An exposed strand edge needs hydrogen-bond partners, while greasy patches set among charged side chains need covering without leaving those charges stranded. A minibinder faces both problems at this site on a surface-adhesin protein E-like domain-containing protein from Alphaproteobacteria. All structures here are computed, and each statement about binding is a prediction from the modeled interface, not a measurement.

Target sequence: MGMAGMFLTPAFALSLLATTGAKAQITHQWRSLDADEAQAVFFDQNSLKKVGPDSARATFAIAWKQPDDAVYPTFRIRNVSVVEEVFEGDCKAGTIAVVDRIYYSESGERLLGVRAAVTEPKVPKSPSTGMEILNLLCGGPQLLGAEFDVGAAGLVKIVRESKVMPKNGAPTP

Starting binder: MFPKILLVFYKKNGKDFAFYVFIDSPKVVPDAELLKNYKVSSSDFSFFDDFDDDDEEEVTVYKVIELPV

A model of the two together, with the target as the first chain:
């Protein structure tokens, strides 16, 4: 009676993926949060920091397989492939606000940046992507998914080449 | 000369807000219609809000100042 179902390889694949980011002087720790056939959302865990007793900031990104144009607010920005946004969460008020936004081309060229001079805090709906962002800012990151230490062009390549659903915070199949 | 820096003032839901725009590439072309103090899309706040946000909010840009670099 042999039940040799030894199926326990917890974080081995995660460590292997983290090392493929290899020896670049890159300071990102991107974790996939969500994906579909056109785009993926990433969280830069390395960017998470407290900015007050009840406040934190971190960088998030969305990357698309195909470049598209964006309008913001008085510009048309052509051929955008990645948008990074820095969110600030107020964990006591239960709000998030955009502090910075950066638009990148497919090649990772920085096209346009936006920085709030006066932020617009907003209570996210529950459930929502905004609520998940607030939870990550206030409850700490989960370290269960693949890590990527790449720039914006690297995120585009990941989105284009990936067939695997993100592990951390991924929606159910 | 790049970067160009703009300070943009807008009103949303009766409140005043402002942000800096850093134009880092000559590939970014100003939209002449958007520069004439008119409404812009609700995505001006955040791309991530587009996942859950069902509000179509009017945003009125009423002043744009080019800052020295």
């Amino acid at each position: 009676m042999g039940m040799a179902g030894m199926f326990l390889t917890p974080a081995f694949a995660l460590s292997l993926l983290a090392t493929t980011g290899a020896k670049a002087q890159i300071t990102h720790q991107w974790r996939s949060l969500d994906a579909d056939e056109a785009q993926a959302v990433f969280f830069d865990q390395n960017s998470l920091k407290k900015v007050g007793p009840d406040s934190a900031r971190a960088t998030f990104a969305i990357a698309w397989k195909q470049p598209d144009d964006a309008v913001y607010p008085t510009f048309r920005i052509r051929n955008v492939s990645v948008v990074e946004e820095v969110f600030e969460g107020d964990c006591k008020a239960g709000t998030i606000a955009v502090v910075d936004r950066i638009y990148y081309s497919e090649s990772g060229e920085r096209l346009l940046g936006v920085r709030a001079a006066v932020t617009e805090p907003k209570v996210p709906k529950s459930p929502s992507t905004g609520m998940e962002i607030l939870n990550l800012l206030c409850g700490g990151p989960q370290l269960l998914g693949a890590e990527f230490d790449v720039g914006a062009a690297g995120l585009v390549k990941i989105v284009r080449e990936s067939k695997v659903m993100p592990k951390n915070g991924a929606p159910t199949p | 000369m790049f970067p160009k820096i703009l300070l943009v003032f807008y009103k949303k839901n009766g409140k005043d807000f402002a942000f800096y725009v850093f134009i880092d590439s000559p590939k970014v072309v100003p939209d002449a219609e958007l520069l004439k103090n008119y409404k812009v899309s609700s995505s001006d706040f955040s791309f991530f809000d587009d996942f859950d946000d069902d509000d179509e909010e009017e945003v009125t840009v009423y002043k744009v100042i080019e800052l020295p670099v």

Replacements always refer to the binder, and three-letter residue names belong to the target unless marked otherwise. The binder's second strand pairs with the target's backbone from Gly113 to Val118, the following loop lies over Phe75, and a later loop reaches toward Phe87. This design begins as the current lead.

Trial 1 makes Y20L, S46G and F47A. The old tyrosine rests on Ala117, the serine grazes Glu85, and the phenylalanine lies against Val83. Predicted binding is about the same. Positions 20 and 47 keep their backbone hydrogen bonds, and alanine still reaches Val83, which may explain the tolerance.

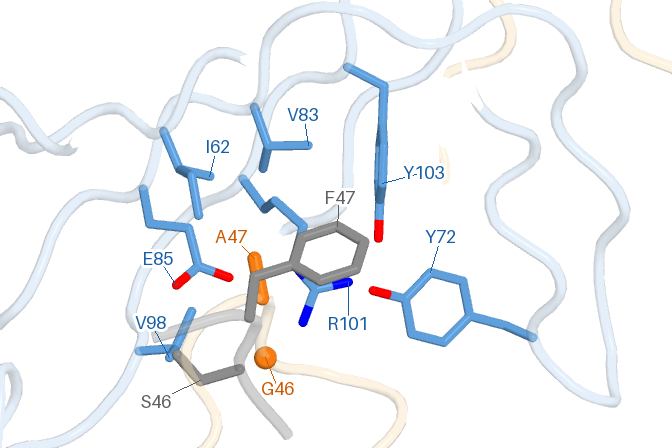
F47A and S46G near target Val83, Glu85 and Arg101, with old side chains gray, new ones orange and target residues blue. Dashes in these pictures mark polar contacts in a single prediction; the description keeps to bonds found in a majority of the models.

Trial 2 enlarges three rings with F45Y, F47W and F48Y. The originals touch Val98, Val83 and the patch around Phe87, respectively. Predicted affinity hardly moves. Tryptophan adds Ile62 and Trp64, while the binder's Tyr48 hydrogen-bonds to Glu85 but leaves Val41, so gains and losses may cancel.

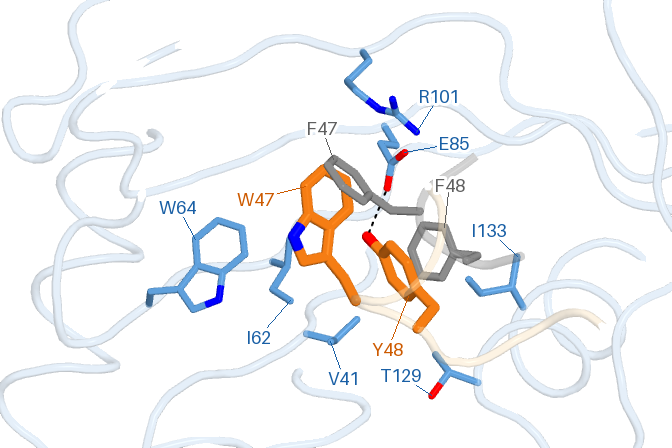
F47W and F48Y among target Val41, Ile62, Trp64 and Glu85.

In trial 3, D44S replaces an aspartate touching Pro73 and Arg101, and D54N replaces one with no lasting contact. Predicted binding is similar. Serine only brushes the target, suggesting that the old contacts contribute little.

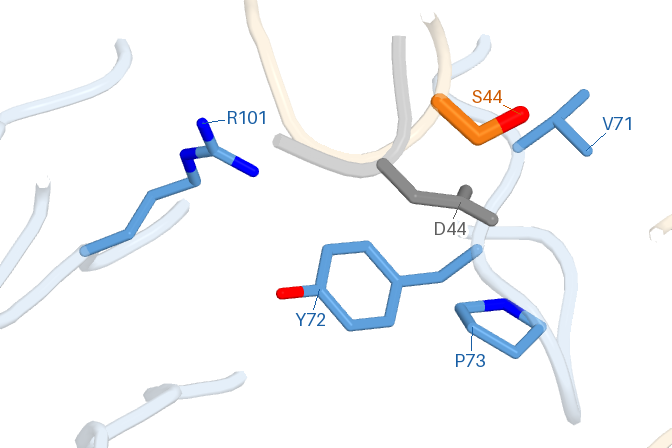
D44S beside target Tyr72, Pro73 and Arg101.

Trial 4 combines F45E, F51H and E57R, of which only position 45 engages the target, at Val98 and Arg101. Predicted affinity holds steady. Glutamate gives up Val98 but keeps the backbone bond to Arg101, so the ring seems dispensable.

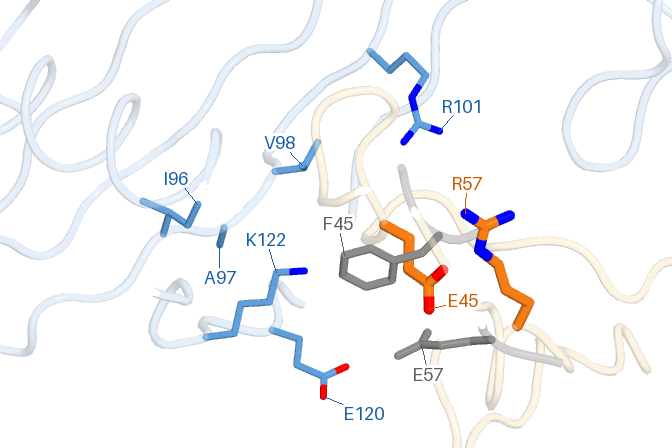
F45E and E57R, with target Val98, Arg101 and Lys122.

Trial 5 makes Y10N and D16F, where the old residues skim Glu120 and Val118, respectively. The result is a poorer predicted binder. Asparagine hydrogen-bonds to Glu120, but the binder's Lys12 loses its salt bridge there. That may be a poor trade, although neither replacement is tested alone.

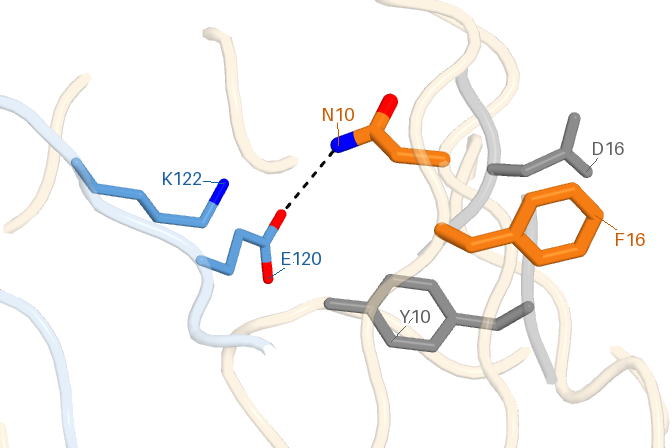
Y10N and D16F, with target Glu120 and Lys122.

Trial 6 brings Y10I, F19N and I23R. The tyrosine grazes Glu120, the phenylalanine covers Tyr72, Pro73 and Val114, and the isoleucine meets Phe75. Predicted binding changes little. Asparagine hydrogen-bonds to Tyr72 and arginine lies along Phe75 and Leu112, so polar residues can apparently serve here.

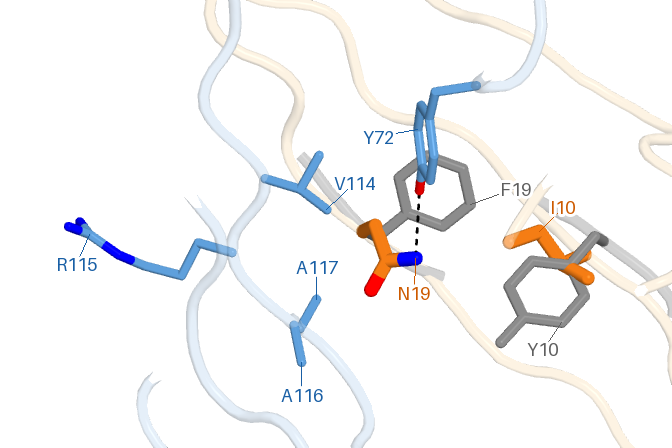
F19N and Y10I near target Tyr72 and Val114.

Trial 7 introduces D16I, V21Y and D44Y. Position 16 skims Val118, the valine contacts Phe75 and Leu112, and position 44 touches Pro73 and Arg101. Predicted affinity stays level. The tyrosines add Val114 and Tyr72, but the binder's Phe19 leaves Tyr72 and Pro73, so the bulk may merely redistribute packing.

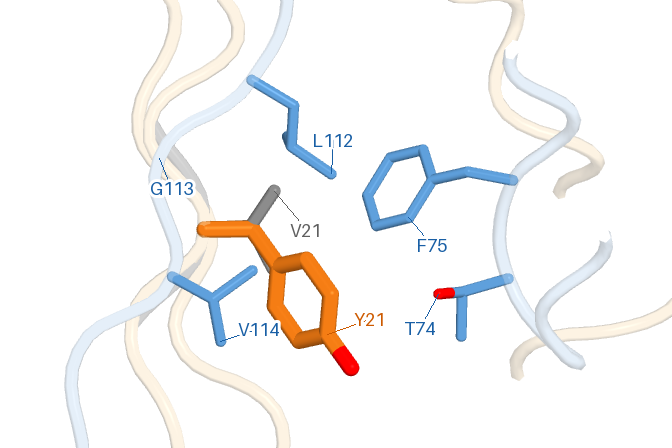
V21Y beside target Phe75, Leu112 and Val114.

Trial 8 makes F17T, F47S and F48T. The first ring lightly touches Val118, the second meets Val83, and the third sits among Val41, Glu85, Phe87 and Ile133. Predicted binding is weaker. Serine hydrogen-bonds to Glu85, but the binder's Thr48 scarcely reaches the target. Removing both loop rings probably leaves the hydrophobic patch uncovered.

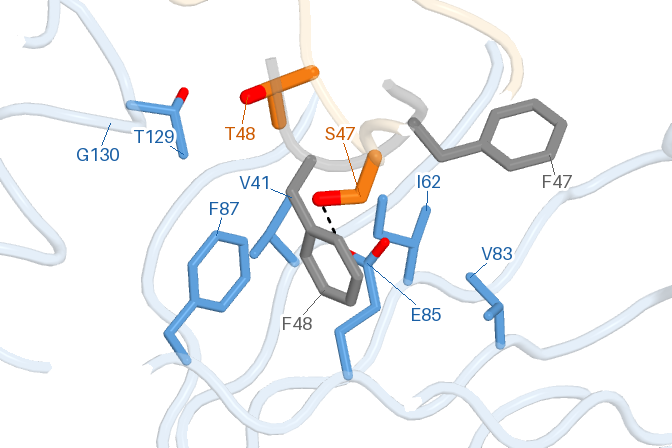
F47S and F48T near target Val41, Val83, Glu85 and Phe87.

Trial 9 pairs D31N with F45D. The old aspartate touches Thr74 and Phe75 and forms a salt bridge with Arg76, while the ring covers Val98. Predicted affinity is essentially unchanged. All those contacts disappear, and the remaining ones do not explain why this costs so little.

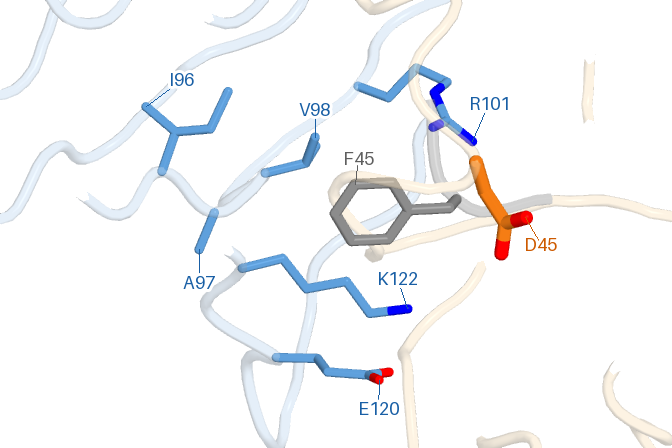
F45D beside target Val98 and Arg101.

Trial 10 applies L6A, Y20F and F22T to residues resting on Phe75, Ala117 and Gly113, respectively. This is a comparable predicted binder. Positions 6 and 22 lose their packing, but the backbone bonds to Gly113 and Arg115 persist and may be enough to hold the strand.

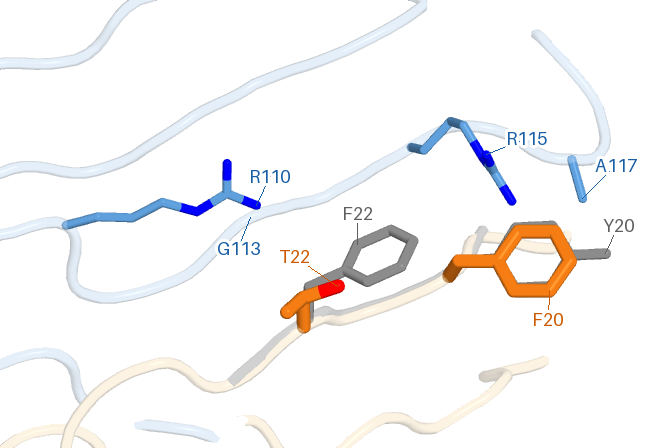
Y20F and F22T along target Gly113, Arg115 and Ala117.

Trial 11 makes D24S, F45M and F48N, altering a salt-bridge partner of Arg110 and the rings on Val98 and Phe87. Predicted binding remains about equal. The bridge disappears and asparagine makes no lasting contact, but the binder's Phe47 moves onto Val41 and Phe87, plausibly standing in for its neighbor.

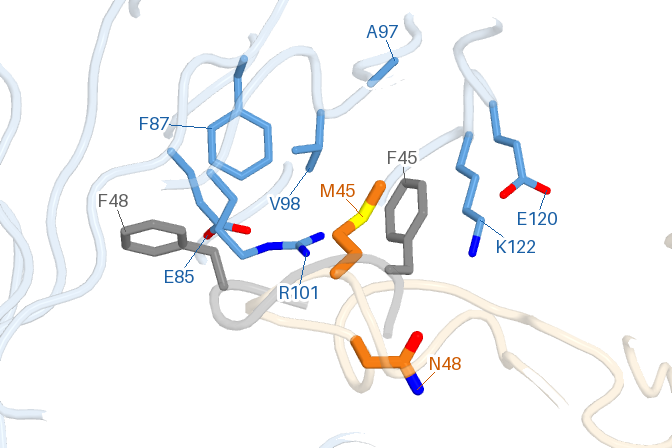
F45M and F48N near target Glu85, Phe87 and Val98.

In trial 12, F19W changes the ring on Tyr72, Pro73 and Val114, and F51H changes one with no stable partner. Predicted affinity barely shifts. Tryptophan trades Pro73 for Val98, Arg115 and Ala116, a reminder that a wider footprint need not help.

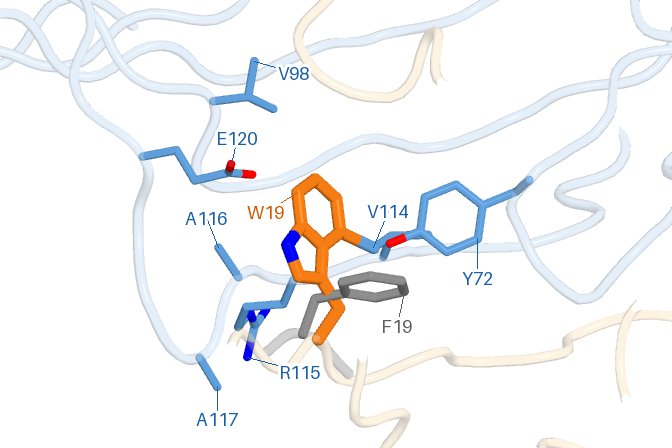
F19W among target Tyr72, Val98, Val114 and Ala116.

Trial 13 combines K27D, V29T and D50L. The lysine pairs with Glu109, the valine's backbone bonds to Arg76, and the aspartate has no lasting contact. Predicted binding is stronger, and this becomes the current lead. Leucine settles on Phe87 and Ile96 and makes a backbone bond to Lys125. The binder's Asp27 pairs with Arg78, and threonine keeps the Arg76 bond. Better hydrophobic coverage is a likely contributor, though the replacements cannot be separated.

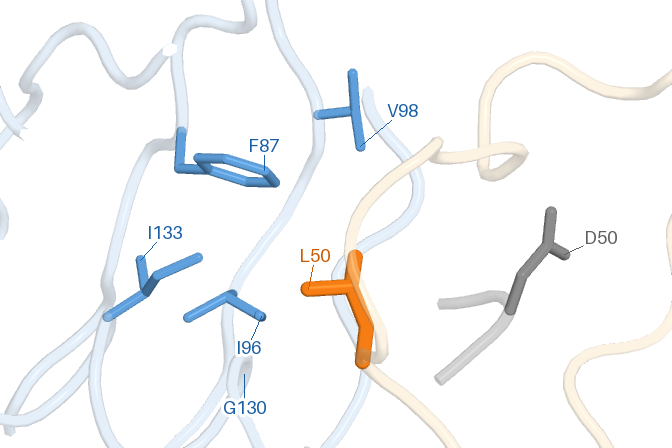
D50L beside target Phe87, Ile96 and Ile133.

Trial 14 makes F47Y, F48Y and D52G. In the current lead, the first ring touches Trp64, Val83, Arg101 and Tyr103, the second nestles among residues including Val41, Ile62 and Phe87, and the aspartate meets Lys125. Predicted affinity decreases. Neither tyrosine holds a contact, and glycine only skims the surface. Added hydroxyls and a more flexible backbone may together unseat the loop.

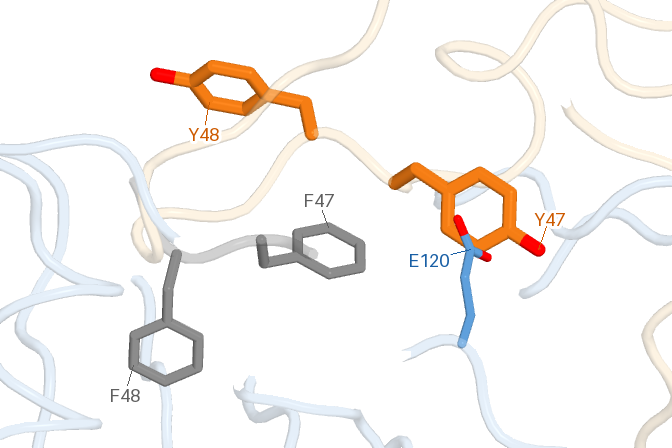
F48Y and F47Y, with target Glu120.

Trial 15 introduces Y20A, F22L and F45P. The tyrosine covers Arg115 and Ala117, position 22 lies over Gly113, and position 45 touches Tyr72 and Arg101. This is a far poorer predicted binder. Alanine and leucine keep their backbone bonds but now contact Phe12, Leu16 and Leu17 near the target's N-terminus, and proline loses Arg101. Each position tolerated other replacements earlier, so proline's backbone restriction or the combination may be responsible.

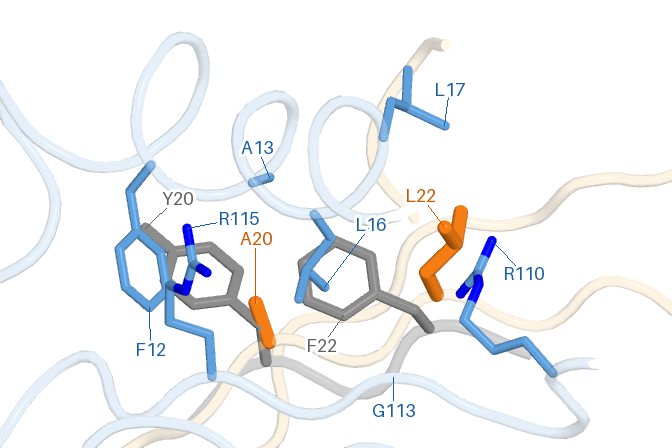
F22L and Y20A with target Phe12, Leu16, Leu17, Gly113 and Arg115.

Trial 16 pairs F17K with V21A. The ring lies against Val118 and Glu120, and the valine against Pro73, Phe75 and Leu112. The pair is predicted to improve binding and joins the current lead. Lysine forms a salt bridge with Glu120, while alanine retains only Phe75. A positive charge plausibly suits this acidic neighbor, though alanine's share is unknown.

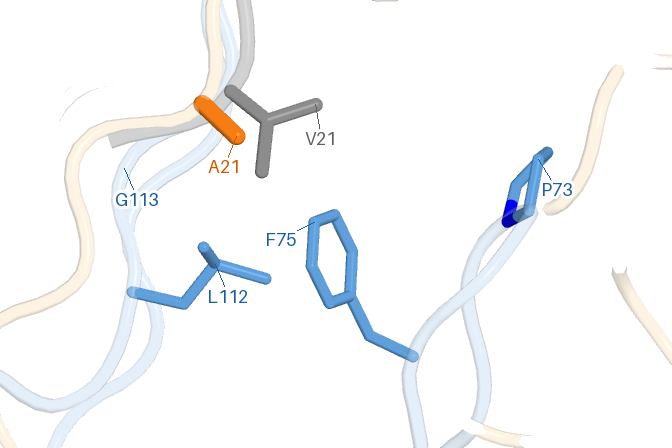
V21A beside target Pro73, Phe75 and Leu112.

Trial 17 makes D27K and F48Y. The aspartate engages Arg78 and Asn79, and the ring fills the pocket by Phe87. Predicted binding is weaker. Lysine trades the Arg78 salt bridge for one with Glu109, and tyrosine loses Phe60, Ala61 and Ile133. Either could matter, and F48Y was tolerated in trial 2, so any cost it carries probably depends on context.

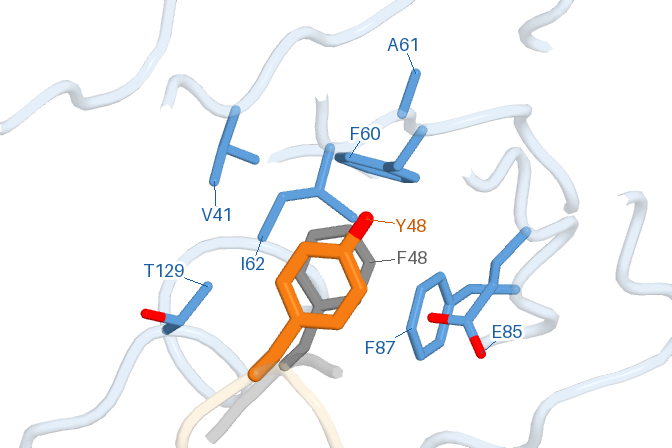
F48Y among target Val41, Phe60, Ala61, Ile62 and Phe87.

Trial 18 brings F19E, P30E and L34F. The ring contacts Tyr72, Pro73, Phe75 and Val114, the proline grazes Thr74, and the leucine touches Val71. Predicted affinity increases greatly, and all three are kept. The binder's Glu19 hydrogen-bonds to Tyr72, its Glu30 lies on Phe75, its Phe34 meets Arg76, and its Leu35 gains Val71 and Phe75. The loop and helix may fit better together, since a Tyr72 hydrogen bond also appeared in trial 6 without net benefit.

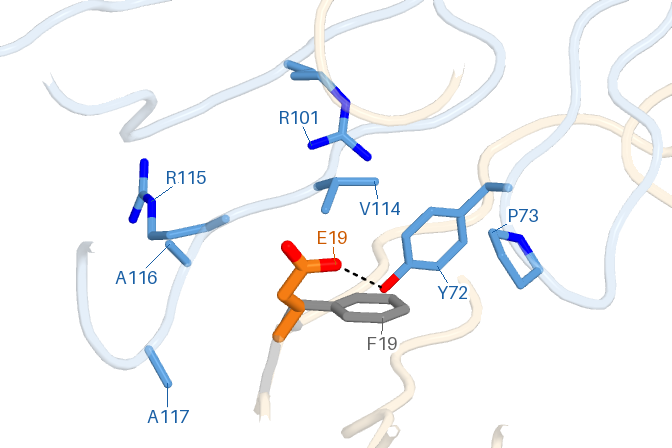
F19E beside target Tyr72, Pro73 and Val114.

That design is the best overall and a far better predicted binder than the start. It carries F17K, F19E, V21A, K27D, V29T, P30E, L34F and D50L.

Final binder: MFPKILLVFYKKNGKDKAEYAFIDSPDVTEDAEFLKNYKVSSSDFSFFDLFDDDDEEEVTVYKVIELPV

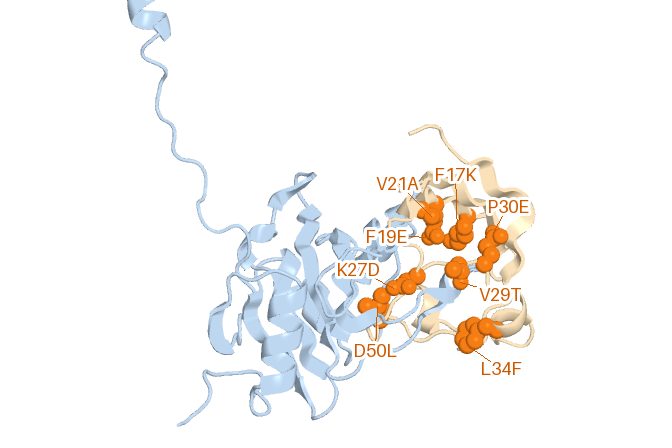
The final complex, with the target pale blue, the binder pale orange and side chains that differ from the start as orange spheres.

The predictions favor a binder whose positions 18, 20 and 22 pair with the target's strand edge through the backbone, with some freedom in their side chains. They favor phenylalanines at 47 and 48 and leucine at 50 over the hydrophobic surface around Val83, Phe87 and Ile96. Elsewhere, the favored combinations place a positive charge at 17 near Glu120, an acid at 27 near Arg78, a hydrogen-bond acceptor at 19 by Tyr72, and side chains at 30 and 34 large enough to lie on Phe75 and Arg76. These features arrived in groups, so their individual worth is uncertain.

The combinations to avoid are those that shrink both rings at 47 and 48, make both tyrosine alongside glycine at 52, or put proline at 45 while trimming 20 and 22. Y10N with D16F and D27K with F48Y are also predicted to impair binding.